# Exploring side-chain replacements in an antibody against a phage HP1 protein

The target is the uncharacterized 11.3 kDa protein in the lys 3' region of Haemophilus phage HP1.

Target (residues unprefixed): MEKTQAQSLLEKLTGNLKDSVTLNVAGVDFTFIRDNAAYDQMLNDIESNNKVTPIKDYLLAIVAREQKEALLEIIHVPTLAAQLAAKVNEVFVPEIQITVKN

Starting antibody Fv (heavy chain H:, light chain L:, each numbered sequentially): VH: QVQLVQSGAEVKKPGSSVKVSCKASGYEKLVALVSWVRQAPGQGLEYLGIILPLFGSANYNEKFKGRVTITADKSTSTAYMELSSLRSEDTAVYYCARIDLGESDDEPSTYVWGQGTMVTVSS VL: DVVMTQSPLSLPVTLGQPASISCRSSQSLVDSDGDTFLYWFQQRPGQSPRRLIYKVSNRDSGVPDRFSGSGSGTDFTLKISRVEAEDVGVYYCMQSLQRPRTFGQGTKLEIK

Predicted starting complex, target first:
Amino acid sequence: MEKTQAQSLLEKLTGNLKDSVTLNVAGVDFTFIRDNAAYDQMLNDIESNNKVTPIKDYLLAIVAREQKEALLEIIHVPTLAAQLAAKVNEVFVPEIQITVKN
Amino acid sequence: QVQLVQSGAEVKKPGSSVKVSCKASGYEKLVALVSWVRQAPGQGLEYLGIILPLFGSANYNEKFKGRVTITADKSTSTAYMELSSLRSEDTAVYYCARIDLGESDDEPSTYVWGQGTMVTVSS
Amino acid sequence: DVVMTQSPLSLPVTLGQPASISCRSSQSLVDSDGDTFLYWFQQRPGQSPRRLIYKVSNRDSGVPDRFSGSGSGTDFTLKISRVEAEDVGVYYCMQSLQRPRTFGQGTKLEIK
């Protein structure tokens, strides 16, 4: 079975990307599922609202469904949502070089 | 209170590039946005793009697609805007503006502008 | 892009008198949660802009209470109840609901 050009490009662009990431938070593992549309929505909401709440909403939307209640218990700890999202972002959204060609 | 200091004025030739820096000093919130806005002489404000330094994610006005690059270096609290393929109509004062978001929704954000950087494009 | 149209573009005002600036958007600025993303900025001569009003009617810290914002949907107004000499400058509305953020053309307020 041969890969398409699109599949090969996707693998090249996502060579270090995973569909999920598990973070240990104070001895408890939380698994987050990649959702690029939810990520883009979070960015739009932060840019529109100038608030931190979209970060909490994003994490709650992408955490494994069975762990959402547990995440709610801790998401209000100061700075925690931002720190978790930054770690998740290191896995889901690595920097990709895009340059202008003349 | 946070202060933004931009790099100095530049004179550039058409076809070249310019990179303007915007350094934050003082107290900085973990979650902030940095936007870039320009103002041609005697003209209004024009939005170039925005970055969320915590995630390194930038978004651009499509008018400048392919010519503008916005980056941030968290270790130096500095954001950058690079504009390539300069034209005479790119002559303007370039501003950075930082929005520091509070730790909670009840904490008001602050909105601070840099002093501006004059970029002159002439042959 | 969302077009922001200001009126008037030039506004001469006598000291101590009220001033009113209109801003209209080409699309509604209300999101699904009912928030409205309309902002007002002031740029004094020779200075960087500063935010005056966020989300239609909320004054930023340090903004005098003679400034007020109102409006809904697509039609918005910035009012200055009693113009002072320090109010001279250009006033811009801006929307942040739709990418890219867009500014109105500006309204130049002058003392006559």

Every structure and binding outcome described here is computed, not measured.

## L:S96T/L:R99S

The mutant L:S96T/L:R99S probably has weaker predicted binding than the starting design, which is kept. L:R99 forms a salt bridge with target E47 and a hydrogen bond with N44, and the short, neutral serine makes neither. L:T96 retains only part of the hydrogen bonding to S48. New heavy-chain bonds to E47 apparently fail to compensate.

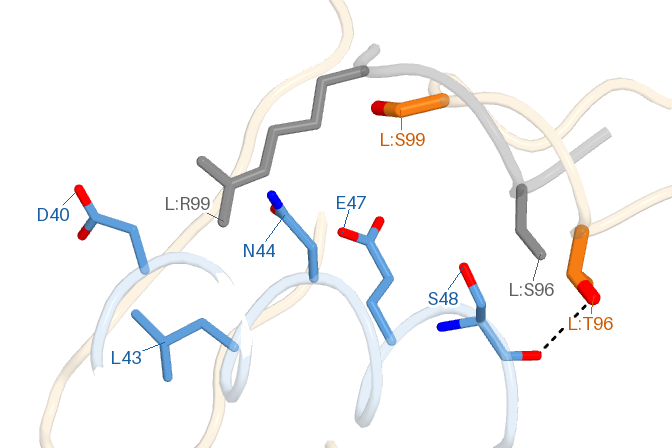
L:S96T/L:R99S beside target N44, E47 and S48, with old side chains gray, new ones orange and target residues blue. Here and below, any dashes link polar atoms that lie close in one sampled model; the text follows the consensus of the predictions, so the two can differ.

## H:L52I/H:F55V/L:S96T

Predicted binding is far weaker with H:L52I/H:F55V/L:S96T. The H:F55 ring normally lies against target M42, L43, A85, A86 and N89, a largely nonpolar patch that valine may be too small to cover. The mutant cannot be placed reliably on the target, so its contacts are unknown.

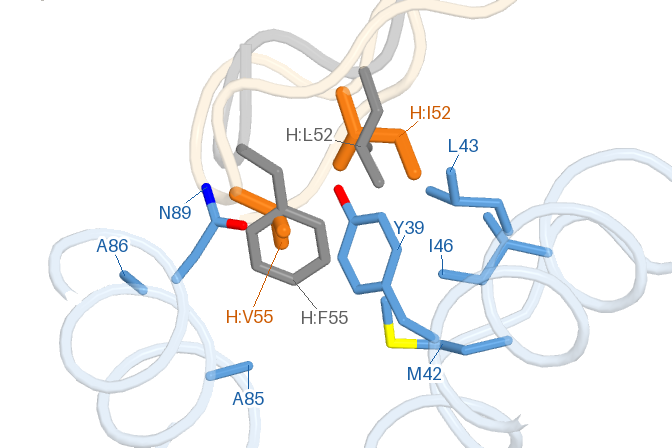
H:F55V and H:L52I with target M42, L43, I46 and A85.

## H:L33I/H:F55K

H:L33I/H:F55K is also predicted to bind far more weakly, with no dependable model of the complex. It alters H:L33, which rests against target I46 and E47, and again removes the ring. Burying a charged lysine in a nonpolar patch is plausibly costly, though either replacement could contribute.

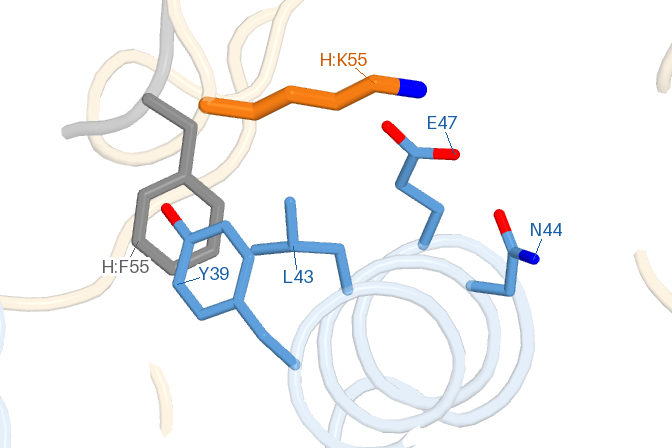
H:F55K near target Y39, L43, N44 and E47, with the old binder superimposed on the new pose.

## H:S57Q/H:L101Y/H:D105N

With H:S57Q/H:L101Y/H:D105N, predicted binding is greatly reduced. In the starting design, H:S57 touches target L43, H:L101 fits against N50, K51 and V52, and H:D105 hydrogen-bonds to T53. Tyrosine might crowd the leucine's site, but the new arrangement is too uncertain to tell.

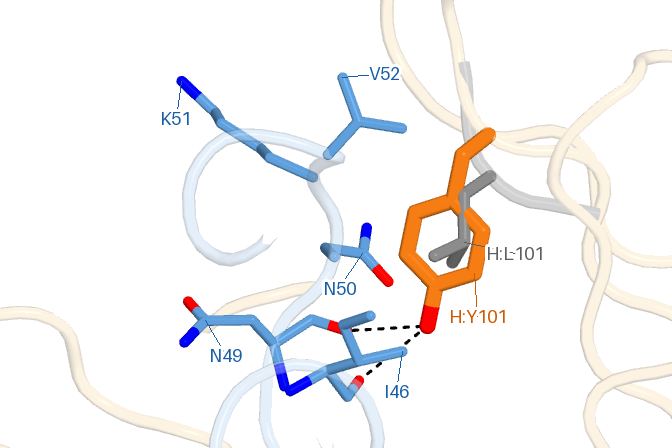
H:L101Y with target N50, K51 and V52.

## H:D105W/H:S109Y/L:F37S/L:S96Y

H:D105W/H:S109Y/L:F37S/L:S96Y leaves predicted binding essentially unchanged, so the starting design stays. The new aromatic rings cover target S48 through K51, and L:S37 bonds to the S48 backbone. However, the hydrogen bonds from H:D105 and L:S96 disappear, as does the L:F37 packing. Gains and losses seem to cancel.

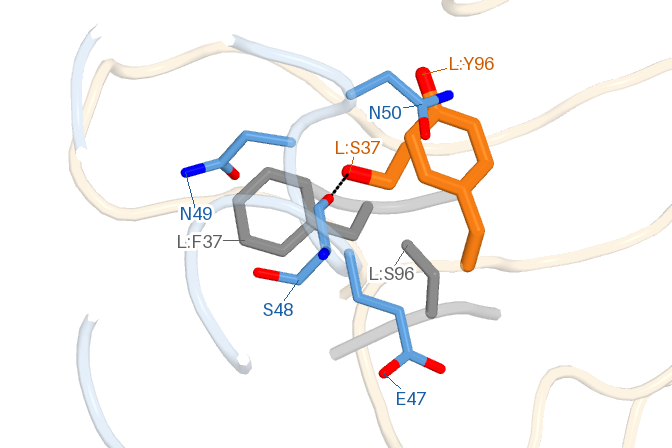
L:S96Y and L:F37S beside target S48, N49 and N50.

## H:L54I/H:G102V/H:S109Q

H:L54I/H:G102V/H:S109Q is predicted to bind more tightly and becomes the best design so far. In CDR-H3, the old glycine and serine only graze the target. Now the H:V102 backbone hydrogen-bonds to the backbones of target N50 and V52, and the longer H:Q109 reaches the N50 backbone too. Valine, less flexible than glycine, may steady the loop. H:I54 keeps target A82 but loses A86, suggesting that the benefit comes from CDR-H3, although no replacement is tested alone.

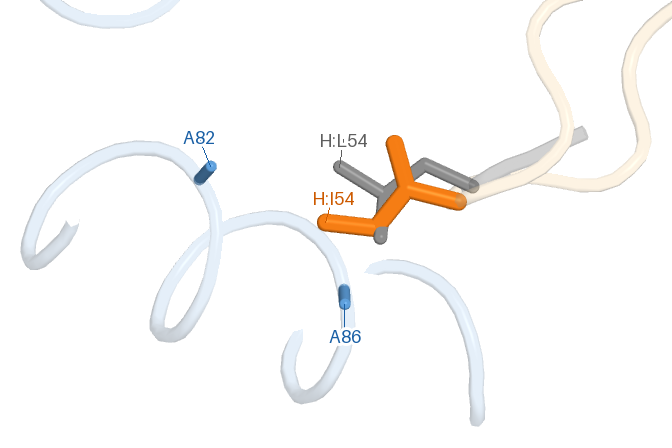
H:L54I with target A82 and A86.

## H:I54L/H:S57R/H:S104Y/L:S96T

For H:I54L/H:S57R/H:S104Y/L:S96T, predicted binding is about level with the best design so far, which is retained. H:L54 regains target A86, while H:R57 stays against L43 but lacks serine's hydrogen bond to Y39. H:Y104 merely brushes target K56, and L:T96 reproduces serine's contacts with S48.

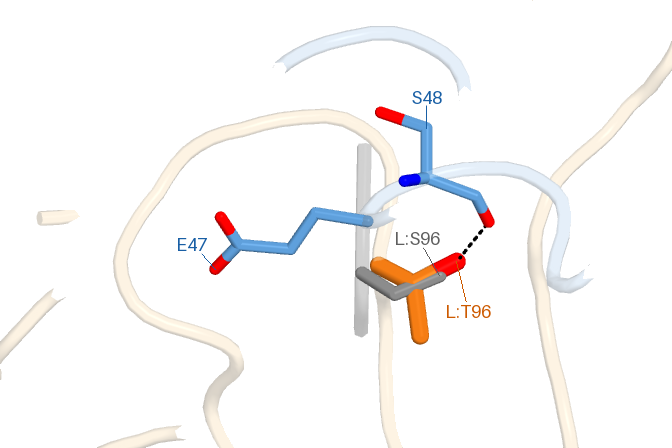
L:S96T next to target E47 and S48.

## H:L52I/H:I54L/H:Y111E/L:F37L

Predicted binding is stronger with H:L52I/H:I54L/H:Y111E/L:F37L, and all four replacements are carried forward. H:I52 reaches target L43 as well as I46, and H:L54 spans A82 and A86. L:L37 preserves the packing against target S48 and N49 without a ring. Position H:111 makes no lasting target contact in either form. A closer fit of CDR-H2 to the nonpolar helix surfaces is a reasonable explanation, though the individual effects cannot be separated.

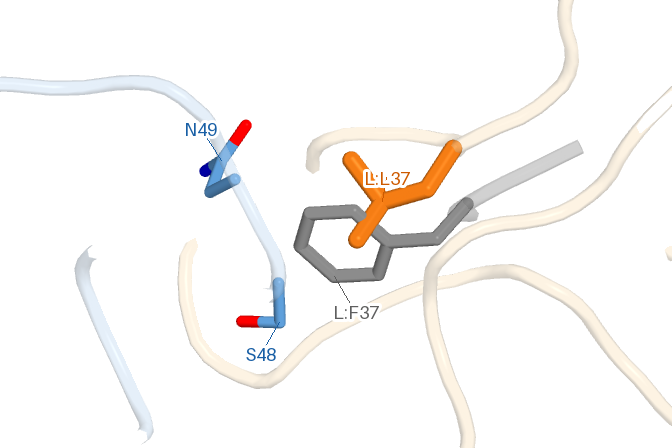
L:F37L beside target S48 and N49.

## H:Q109S/L:D35E/L:Q98K/L:R99S

H:Q109S/L:D35E/L:Q98K/L:R99S makes little difference to predicted binding and is set aside. H:S109 loses the bond to target N50, L:E35 loses aspartate's links to N49 and K51, and position L:98 remains out of contact. L:S99 hydrogen-bonds to target E47 in place of the salt bridge. New contacts from H:Y47 to E47 may help, but do not fully explain this tolerance.

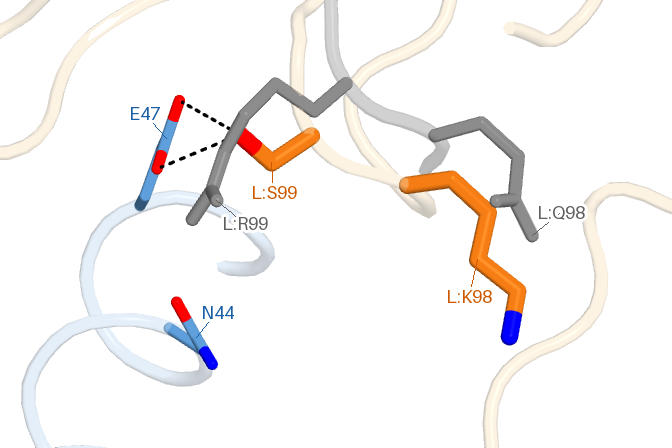
L:R99S and L:Q98K with target N44 and E47.

## H:S104Y/H:T110K/L:S96T

Predicted binding is effectively unchanged by H:S104Y/H:T110K/L:S96T, so the mutant is not adopted. H:Y104 reaches target P78, L:T96 adds packing against S48, and H:K110 finds no steady partner. These additions may be offset as H:V31 loses target V52 and H:L33 loses E47.

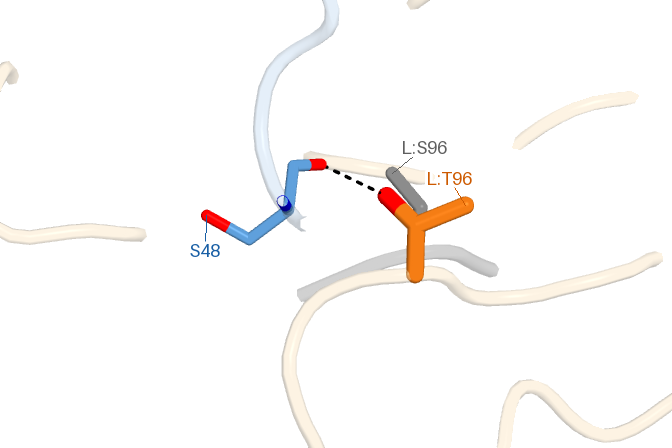
L:S96T alongside target S48.

## H:A32P/H:Q109S/L:S96T/L:R99K

H:A32P/H:Q109S/L:S96T/L:R99K is predicted to bind more weakly and is dropped. L:K99 preserves arginine's bonds to target N44 and E47, and L:T96 still holds S48, while H:S109 loses N50. H:P32 makes no steady contact, but its neighbors H:L30, H:V31 and H:L33 each lose one, suggesting that the rigid proline disturbs CDR-H1.

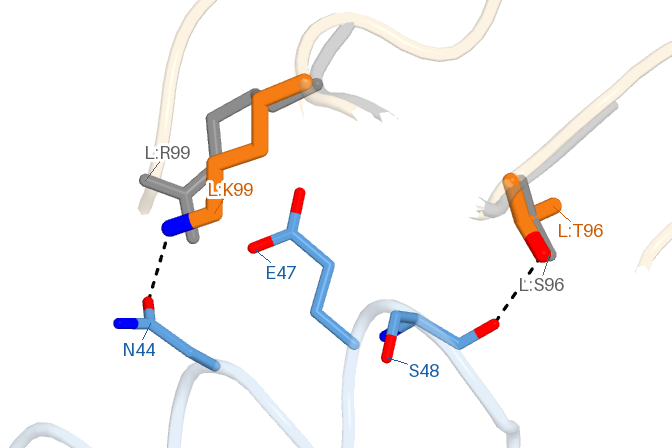
L:R99K and L:S96T near target N44, E47 and S48.

## H:V102L/L:R99Y

With H:V102L/L:R99Y, predicted binding stays about the same, and neither replacement is kept. H:L102, like valine in the best design so far, only grazes target V52. L:Y99 gives up the bonds to N44 and E47. New hydrogen bonds from H:D105 to target T53 and from H:E107 to N50 may compensate.

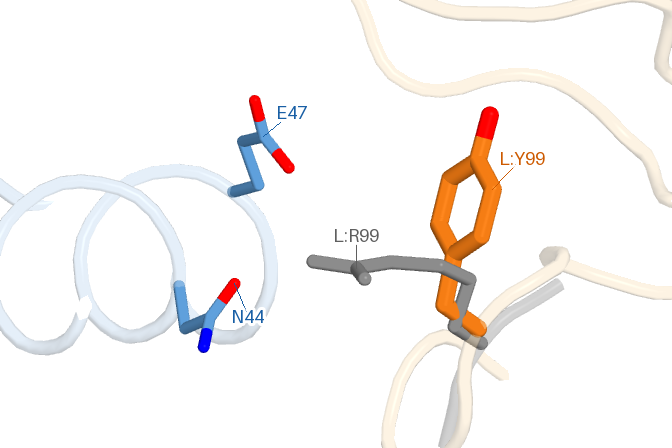
L:R99Y with target N44 and E47.

## H:S57Y/L:K55Q

Predicted binding is reduced by H:S57Y/L:K55Q, so the pair is discarded. H:Y57 keeps target L43 and adds a hydrogen bond to E47. L:Q55 removes a positive charge near target K51, but loses lysine's hydrogen bond to N49, and L:D31 lets go of N49 too. That polar network may matter more than relieving repulsion, although tyrosine's bulk could also be responsible.

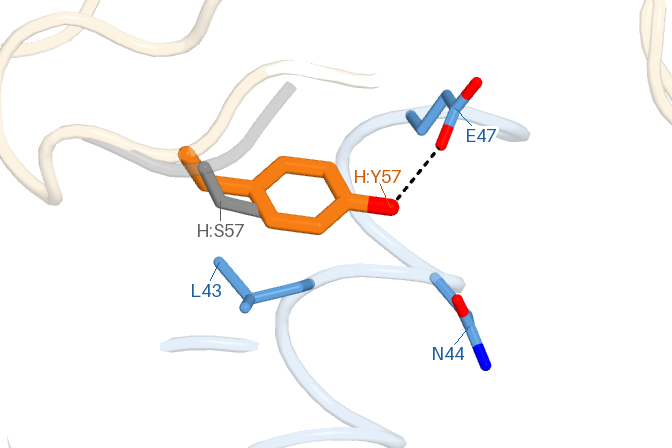
H:S57Y beside target L43, N44 and E47.

## H:D105P/L:D35E/L:S96T/L:R99K

H:D105P/L:D35E/L:S96T/L:R99K is predicted to bind about as tightly as the best design so far, which stands. Conservative chemistry probably explains this: L:E35 still pairs with target K51, L:K99 with E47, and L:T96 still bonds to S48. Proline removes only a marginal contact with K51.

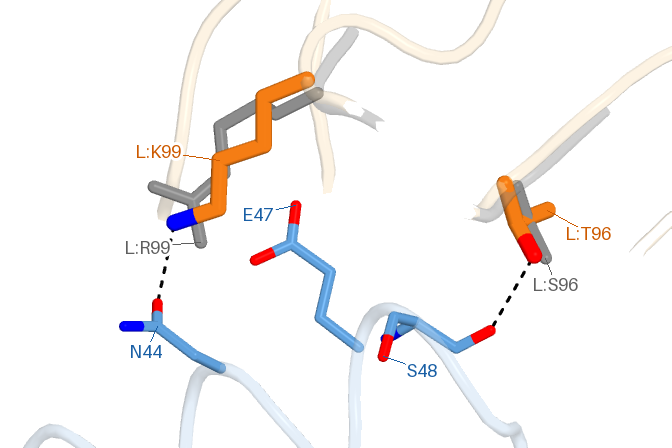
L:R99K and L:S96T with target N44, E47 and S48.

## H:S57R/H:T110R/L:D35E/L:S96T

H:S57R/H:T110R/L:D35E/L:S96T brings no appreciable change in predicted binding and is not retained. H:R57 gains a salt bridge to target D40, L:T96 adds packing on S48, and H:R110 has no steady contact. Meanwhile, L:E35 loses the bond to target N49 and CDR-H1 sheds packing, which may cancel the gains.

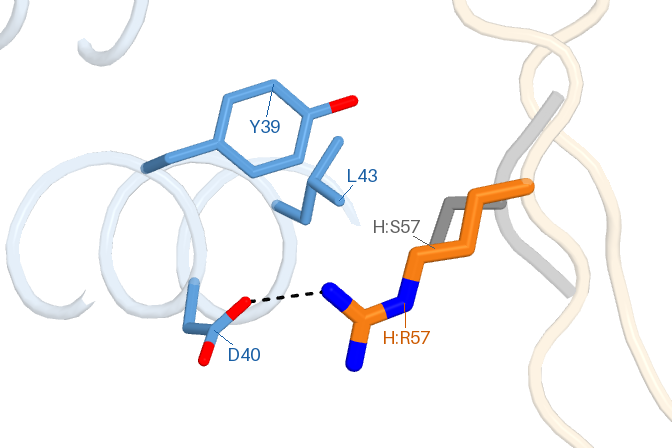
H:S57R near target Y39, D40 and L43.

## H:V102P/H:S104Y

Predicted binding is slightly improved with H:V102P/H:S104Y, and both are kept. H:Y104 hydrogen-bonds to the backbone of target H76, where serine has no steady contact. H:P102 only skims N50 and V52, and H:Q109 loses its bond to N50. Earlier mutants containing H:S104Y show no predicted gain, so proline may help by positioning the loop.

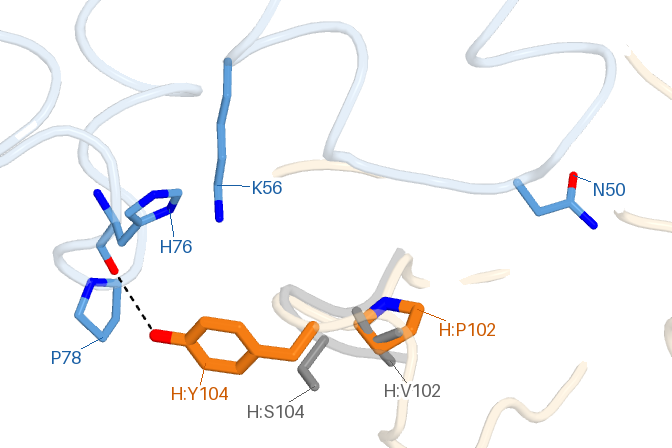
H:V102P/H:S104Y with target N50, K56, H76 and P78.

## The resulting design

The best design overall carries H:L52I/H:G102P/H:S104Y/H:S109Q/H:Y111E/L:F37L and is predicted to bind far more tightly than the starting antibody.

Its sequence: VH: QVQLVQSGAEVKKPGSSVKVSCKASGYEKLVALVSWVRQAPGQGLEYLGIIIPLFGSANYNEKFKGRVTITADKSTSTAYMELSSLRSEDTAVYYCARIDLPEYDDEPQTEVWGQGTMVTVSS VL: DVVMTQSPLSLPVTLGQPASISCRSSQSLVDSDGDTLLYWFQQRPGQSPRRLIYKVSNRDSGVPDRFSGSGSGTDFTLKISRVEAEDVGVYYCMQSLQRPRTFGQGTKLEIK

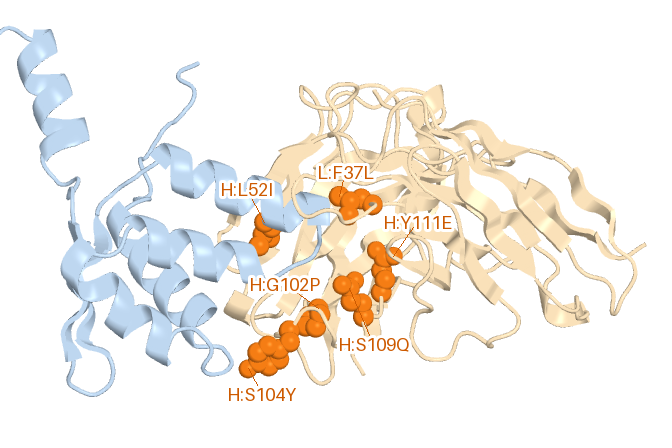
The whole complex, with the target pale blue, the binder pale orange and side chains that differ from the start as orange spheres.

## What this target wants from a binder

The predictions favor nonpolar CDR-H2 side chains against the target's helices: H:I52 on L43 and I46, H:L54 on A82 and A86, and the H:F55 ring among M42, L43, I55 and A85. In CDR-H3, they favor H:L101 against target N50 through V52, something less flexible than glycine at H:102 and, alongside proline there, tyrosine at H:104.

The light chain supplies polar partners. L:D33 and L:D35 pair with target K51, while L:D31, L:D35 and L:K55 hydrogen-bond to N49. Serine or threonine at L:96 bonds to the S48 backbone. L:R99 complements target E47, although some mutants lose it without a predicted penalty.

The predictions argue most strongly against valine or lysine at H:55 and the combination containing H:L101Y. They also discourage those containing H:A32P or H:S57Y/L:K55Q. These cautions are inferred from grouped replacements. Finally, avoid adding a contact at the expense of existing packing or hydrogen bonds, since such trades often bring no predicted gain.